# Substitutions in a minibinder designed against an Alphaproteobacteria toxin

The target was a toxin from Alphaproteobacteria.

Target sequence: MKALSFSPRAEADIDGIWDYSAENWGPDQADRYTDEIRDACHALASGGKQGRVTNVRPGYRKCPTGSHVIYFRDRGDWLEIIRVLHTAQDAERHL

Starting binder sequence: SNEILRVIESFPERIIRVARELVRKLRDGSKGREEKREIAKRAIKRLGFLTSILISFIKLYASQ

Co-folded model of the target and the binder:
Amino acid sequence: MKALSFSPRAEADIDGIWDYSAENWGPDQADRYTDEIRDACHALASGGKQGRVTNVRPGYRKCPTGSHVIYFRDRGDWLEIIRVLHTAQDAERHL
Amino acid sequence: SNEILRVIESFPERIIRVARELVRKLRDGSKGREEKREIAKRAIKRLGFLTSILISFIKLYASQ
């Protein structure tokens, strides 16, 4: 199982998702949804999820979860979560 | 390696930022008791998450 890191932008993405979710569905649902995203990230690091290659950036992979897509890359010794973007967002502009 | 240590080095500032935001929100006189409880619970969760990542990188460094 590889160690897992989150870039500062990915941390901000998850914080924003929590804020939006809490405002619309309450803090308990926001916790559950962002926990689902974090669990998917851990599964990517452990090999429980693989993700798909993306042509937006060389070396990047993506994995959908809920209404968001996790963008990540393998740094050899660890997995790095780069962004967590809504499915409607343009990955090319936001990566 | 030096890249692992650079990741570890980034964590003090990340943790301090969470704590400063928490204090600012708890000092906001317009917020009620229940809202402040929820703010504190979120900060605990964010710090726990940051701490778990930091521990993982310390373990990675020690395994080199």

However plausible, the structures and binding effects reported here were all computed rather than measured.

## Phenylalanine 49 to glutamine

Binding was modelled for the mutant changing binder phenylalanine 49 to glutamine, and the result was a loss relative to the starting design. In the binder's second helix, Phe49 had rested against target Phe6 and Arg38. The mutant could not be placed reliably on the target, so the loss of aromatic packing was only a possible explanation. The starting design remained the running best.

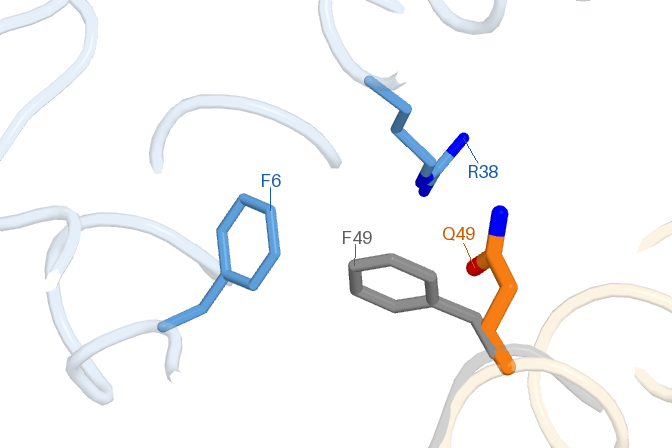
Binder phenylalanine 49 (gray) to glutamine (orange), with the mutant overlaid on the earlier design's pose and target Phe6 and Arg38 in blue. In every panel, a dashed line is a polar contact in that particular model; a bond that most other predictions lack is treated as absent in the text.

## Arginine 46 to lysine

The predicted effect on binding of arginine 46 to lysine was favorable. Both side chains formed a salt bridge from the second helix to target Asp15. Elsewhere, binder Phe57 gained contact with target Leu4, while binder Arg14 lost contact with target Pro8. The shorter lysine may have let the helix settle differently while preserving the charge pair. The mutant became the running best.

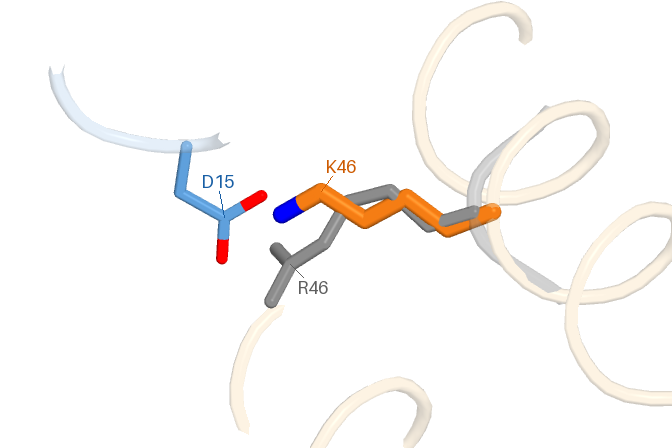
Binder arginine 46 to lysine, shown with target Asp15.

## Leucine 50 to histidine

With leucine 50 changed to histidine, the binder's modelled grip on the target loosened greatly. Leu50, in the second helix, had only grazed target Glu11, and no dependable arrangement emerged for the mutant. A polar ring may have fitted poorly among the neighboring side chains of this design, but the contacts did not establish a cause. Leu50 was retained.

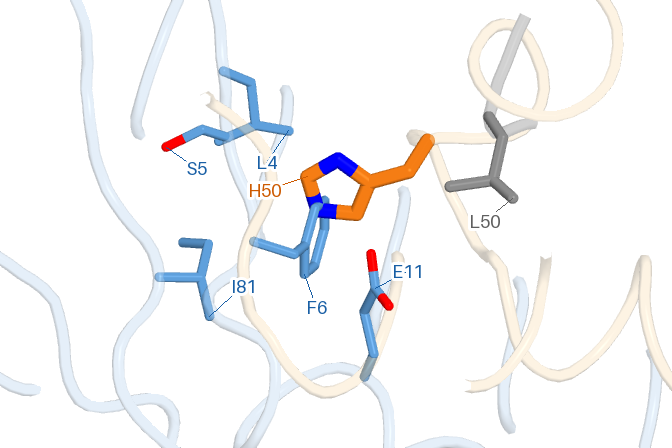
Binder leucine 50 to histidine, overlaid on the earlier design's pose, with target Leu4, Ser5, Phe6, Glu11 and Ile81.

## Glutamate 3 to leucine

As a result of changing glutamate 3 to leucine, predicted affinity decreased. Near the start of the first helix, Glu3 had formed a salt bridge with target Arg75 and lain against target Trp78. Leucine preserved the tryptophan contact but had no charge to offer the arginine, which probably accounted for the loss. The substitution was discarded.

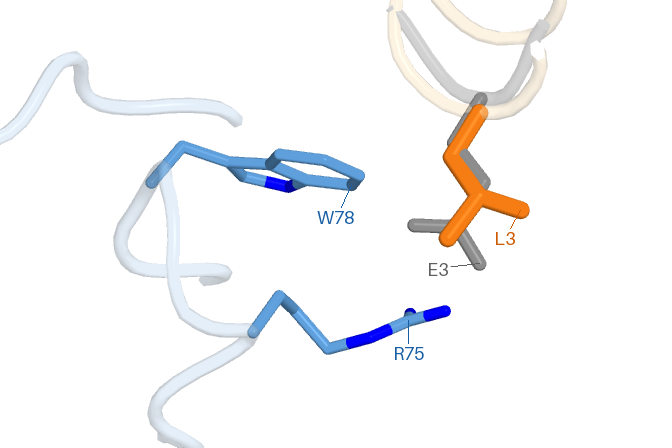
Binder glutamate 3 to leucine, shown with target Arg75 and Trp78.

## Phenylalanine 49 to glutamine, with Lys46 present

Phenylalanine 49 to glutamine was examined again, now in the binder carrying Lys46, and the result was a gain in predicted binding over the running best. Gln49 gave up the ring's contact with target Phe6, but stayed against target Arg38 and formed a hydrogen bond to it. Binder Arg14 lost its packing and salt bridge with target Glu11, and binder Lys45 no longer lay near the like charge of target Arg38.

An amide suits an arginine neighbor, and reduced repulsion may also have helped. Because only position 46 distinguished this mutant from the earlier glutamine mutant, the benefit appeared to depend on Lys46. Gln49 was carried forward.

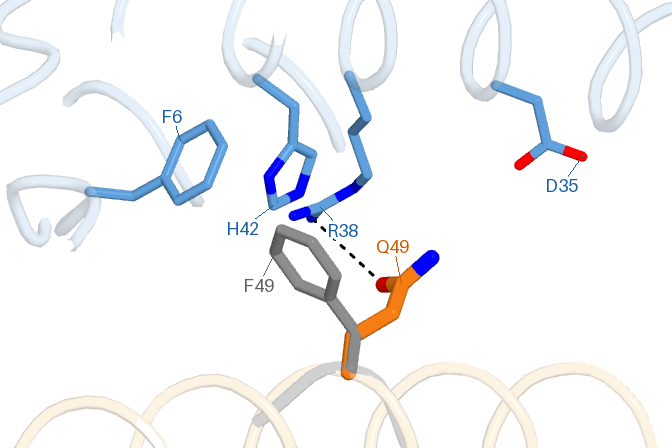
Binder phenylalanine 49 to glutamine, shown with target Phe6, Asp35, Arg38 and His42.

## Leucine 50 to isoleucine

The computed effect on binding of leucine 50 to isoleucine was essentially null. Leucine's faint contact with target Glu11 gave way to an isoleucine with no persistent partner on the target. That contact seemed to contribute little, at least when the replacement was similar in size and equally nonpolar. The running best kept Leu50.

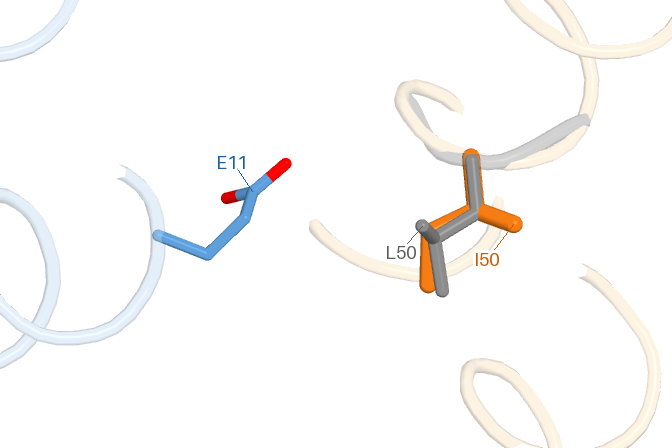
Binder leucine 50 to isoleucine, shown with target Glu11.

## Isoleucine 53 to asparagine

The predicted grip of the isoleucine 53 to asparagine mutant on the target loosened. Ile53 had packed from the second helix against target Phe6, whereas asparagine only brushed target Leu4, Phe6 and His42. A polar amide was probably a poor replacement for a branched hydrocarbon beside an aromatic ring. Ile53 was retained.

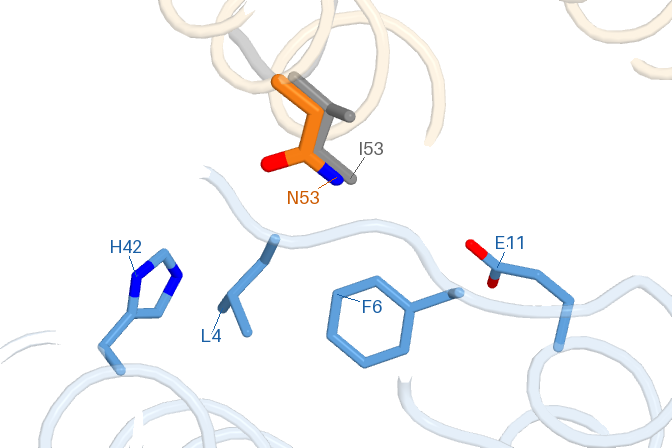
Binder isoleucine 53 to asparagine, shown with target Leu4, Phe6, Glu11 and His42.

## Valine 7 to isoleucine

After the substitution of valine 7 to isoleucine, predicted affinity held about level. Both residues leaned from the first helix onto target Trp78. The site apparently had room for an extra methylene group but drew no clear benefit from it, and Val7 stayed in the running best.

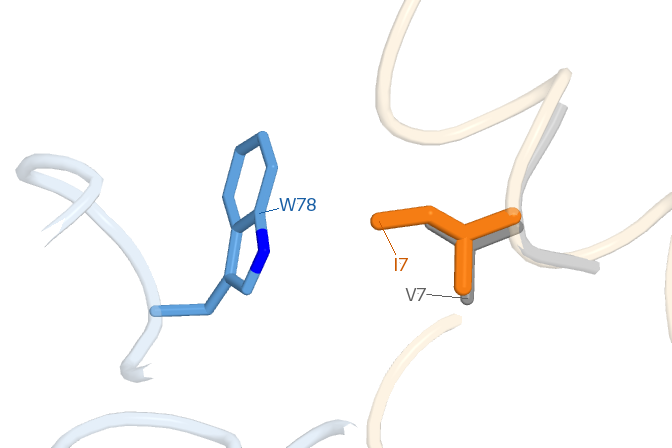
Binder valine 7 to isoleucine, shown with target Trp78.

## Lysine 46 to isoleucine

Binding was computed for the lysine 46 to isoleucine mutant, and the result was a large loss relative to the running best. The salt bridge to target Asp15 disappeared, leaving only a glancing contact with that residue. Since arginine and lysine had both made the bridge, the loss pointed to a need for positive charge opposite this aspartate. Lys46 was kept.

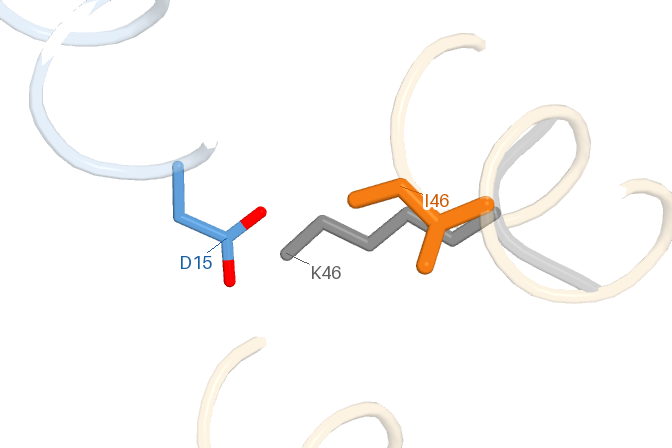
Binder lysine 46 to isoleucine, shown with target Asp15.

## Phenylalanine 11 to tyrosine

For phenylalanine 11 to tyrosine, the predicted effect on binding was favorable. Phe11, in the first helix, had made no lasting contact with the target, while tyrosine lightly touched target Ser5, Phe6 and Glu11. Binder Arg14 also recovered its packing against target Pro8 and Glu11 and its salt bridge to the latter. The added hydroxyl may have suited this partly polar surface, although its direct effect could not be separated from the changes at Arg14. Tyr11 joined Lys46 and Gln49 in the running best.

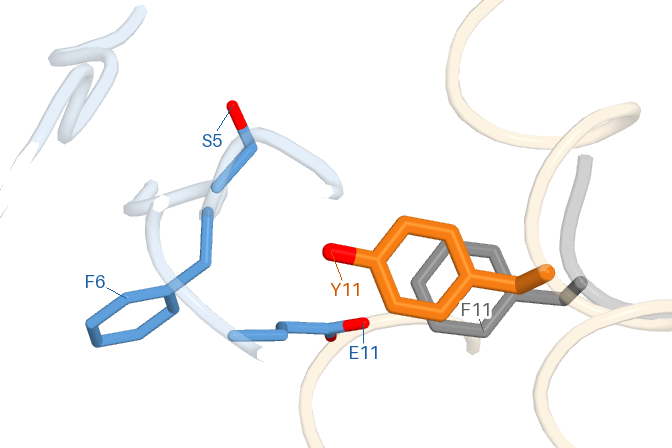
Binder phenylalanine 11 to tyrosine, shown with target Ser5, Phe6 and Glu11.

## Alanine 62 to leucine

The modelled grip of the alanine 62 to leucine mutant neither tightened nor loosened appreciably. Near the end of the second helix, neither residue engaged the target consistently. Elsewhere, binder Tyr11 gained a hydrogen bond to the backbone of target Phe6, and binder Arg14 lost its packing and salt bridge with target Glu11. These distant changes may have offset each other or mattered little. The substitution was not carried forward.

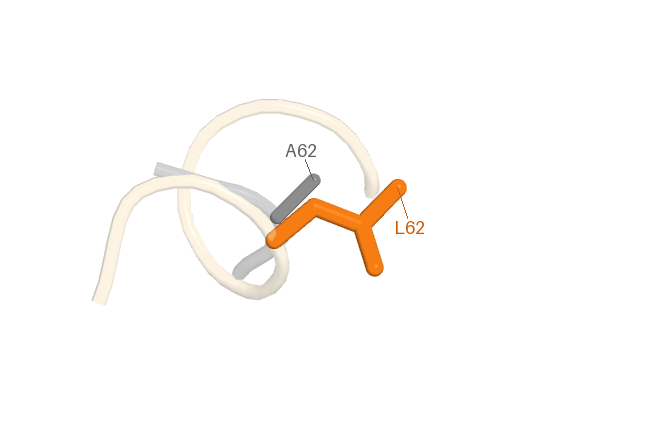
Binder alanine 62 to leucine, with no target residue near enough to be drawn.

## Leucine 50 to histidine, with Tyr11 and Gln49 present

When leucine 50 was changed to histidine in the binder carrying Tyr11 and Gln49, predicted affinity roughly held. Where leucine had skimmed target Glu11, histidine lay against it and formed a hydrogen bond. The cost of removing water from these polar groups may have cancelled the benefit. The contrast with the earlier histidine mutant suggested that Gln49, Tyr11 or both had made the ring tolerable. Leu50 remained in the running best.

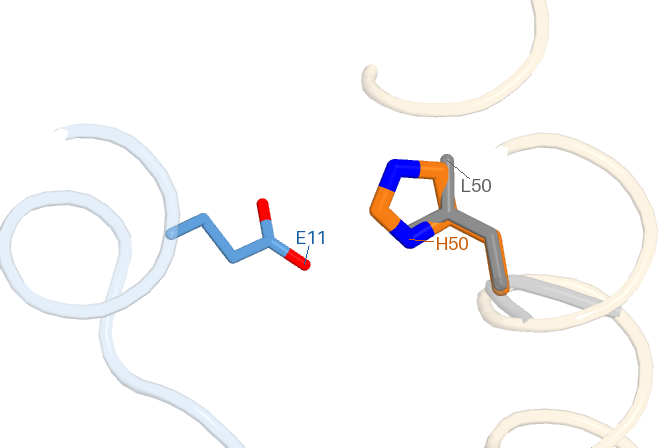
Binder leucine 50 to histidine, shown with target Glu11.

## Arginine 14 to asparagine

The arginine 14 to asparagine mutant was examined for binding, and the prediction was a large loss against the running best. From the first helix, Arg14 had donated a hydrogen bond to the backbone of target Phe6, rested on target Pro8 and Glu11, and paired with the charge of Glu11. Asparagine maintained none of these contacts, probably because it lacked both reach and charge. Arg14 was retained.

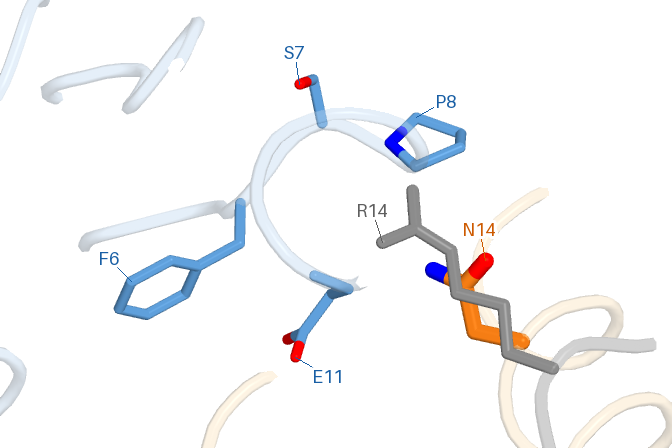
Binder arginine 14 to asparagine, shown with target Phe6, Ser7, Pro8 and Glu11.

## Glutamate 3 to phenylalanine

The computed effect on binding of glutamate 3 to phenylalanine was strongly unfavorable. Like leucine, phenylalanine kept contact with target Trp78 but forfeited the salt bridge to target Arg75, again suggesting that nonpolar packing could not replace the charge pair. Binder Arg14 also lost its packing and salt bridge with target Glu11, although other mutants had tolerated that change. Glu3 was kept.

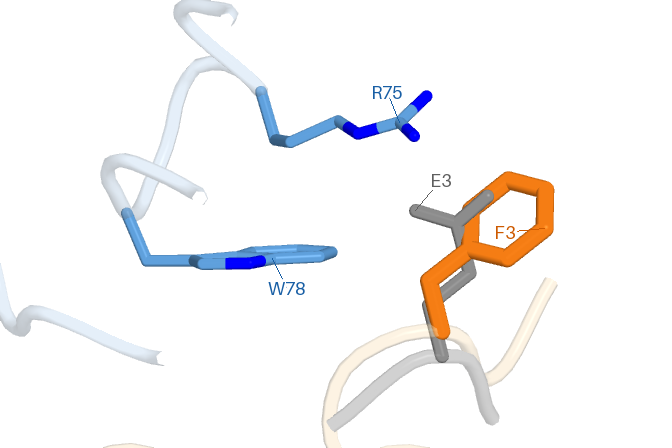
Binder glutamate 3 to phenylalanine, shown with target Arg75 and Trp78.

## Leucine 50 to lysine

The expected grip of the leucine 50 to lysine mutant on the target loosened sharply. Leucine's marginal contact with target Glu11 might have suggested an opening for a salt bridge, but the mutant had no trustworthy bound arrangement. Placing a charge in a partly enclosed site may have been costly, though no modelled contacts could confirm this. The substitution was discarded.

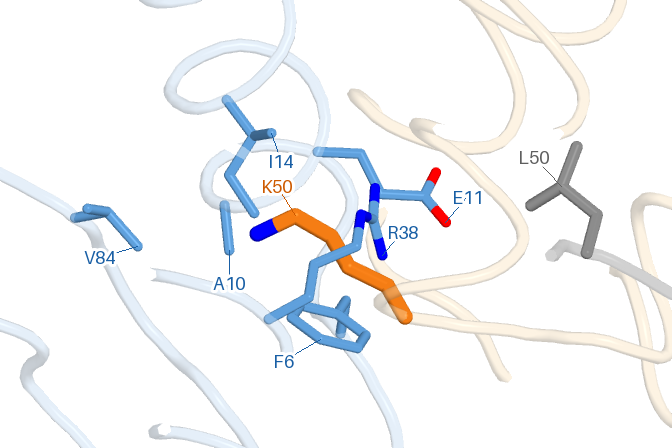
Binder leucine 50 to lysine, overlaid on the earlier design's pose, with target Phe6, Ala10, Glu11, Ile14, Arg38 and Val84.

## Tyrosine 11 to arginine

As a result of changing tyrosine 11 to arginine, predicted affinity decreased greatly. Tyrosine had made light contact with target Ser5, Phe6 and Glu11, whereas the mutant's position on the target was uncertain. Phenylalanine and tyrosine had both been accommodated, so the site may have needed an aromatic ring, or disfavored another positive charge a helical turn from binder Arg14. Tyr11 was retained.

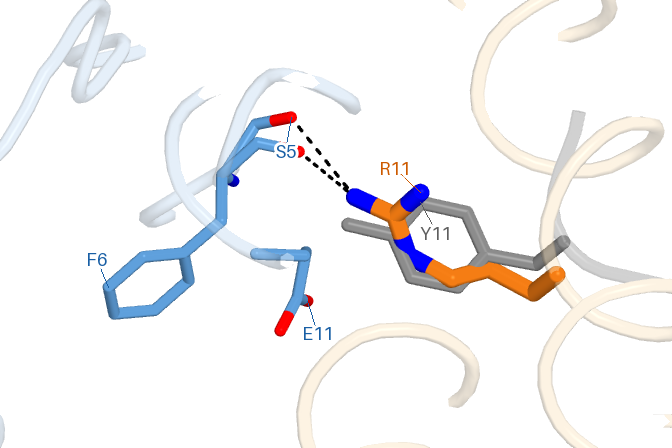
Binder tyrosine 11 to arginine, shown with target Ser5, Phe6 and Glu11.

## Proline 12 to isoleucine

Binding was modelled for the proline 12 to isoleucine mutant, and the result was a gain over the running best. Neither residue made sustained contact with the target. However, neighboring binder Tyr11 gained a hydrogen bond to the backbone of target Phe6, while binder Arg14 lost its packing and salt bridge with target Glu11.

The same exchange had accompanied alanine 62 to leucine without benefit, so these contacts alone did not explain the gain. Proline lacks the backbone amide hydrogen used in helical hydrogen bonding, and replacing it may have made the first helix more regular. Ile12 was carried forward.

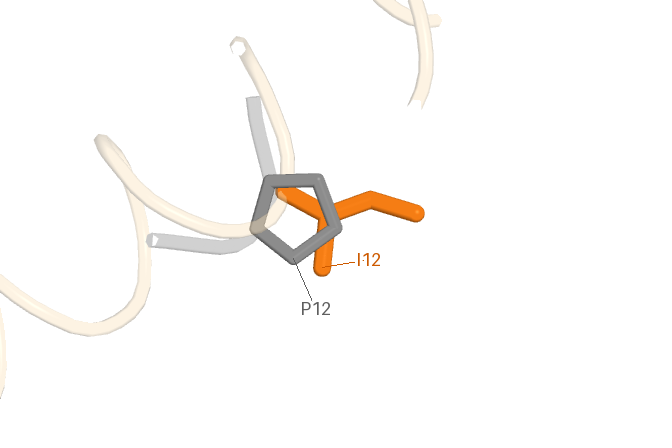
Binder proline 12 to isoleucine, with no target residue near enough to be drawn.

## The combined substitutions

The best design overall combined phenylalanine 11 to tyrosine, proline 12 to isoleucine, arginine 46 to lysine and phenylalanine 49 to glutamine. Its predicted binding was far better than that of the starting design, and its interface was modelled with confidence.

Final binder sequence: SNEILRVIESYIERIIRVARELVRKLRDGSKGREEKREIAKRAIKKLGQLTSILISFIKLYASQ

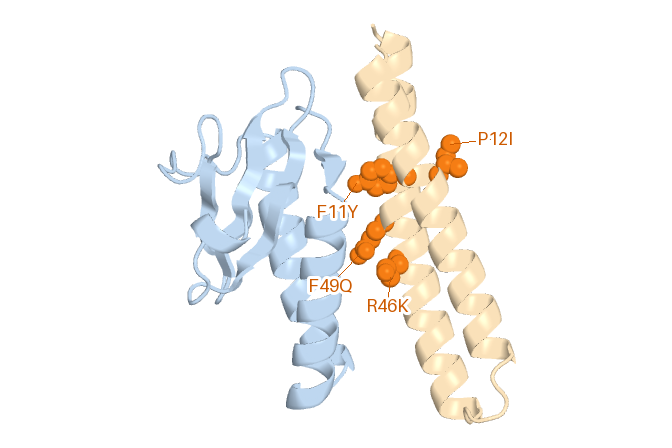
The whole final complex, with the target in pale blue, the binder in pale orange and the side chains that differ from the start as orange spheres.

## What the predictions favored

Along the binder's first helix, the predictions favored an acidic residue at position 3 facing target Arg75, and aliphatic residues at positions 4 and 7 against target Trp78. Binder Tyr11 and Arg14 supplied hydrogen bond donors that reached the backbone of target Phe6, whereas the salt bridge from Arg14 to target Glu11 appeared dispensable. Isoleucine was preferred to proline at position 12.

Along the second helix, the favored design set positive charges against the target's acidic residues: binder Arg42 and Lys46 met target Asp15, and binder Lys45 met target Asp31 and Asp35. Glutamine at position 49 suited target Arg38, but only once Lys46 was present. Nonpolar side chains completed the interface, with binder Ile53 on target Phe6, binder Phe57 across target Ala3, Leu4, Ser5 and Trp78, and binder Leu60 against target Asp77 and Trp78. Binder positions 4, 42, 45, 57 and 60 were never varied, so their roles rested on modelled contacts alone.

The predictions argued against nonpolar replacements for the binder's charges at positions 3 and 46, short polar residues at positions 14 and 53, and positive charges at positions 11 and 50. Added bulk at positions 7 and 62 brought no clear advantage. They also favored judging each substitution in its current surroundings, since glutamine at position 49 and histidine at position 50 both fared differently after other binder residues had changed.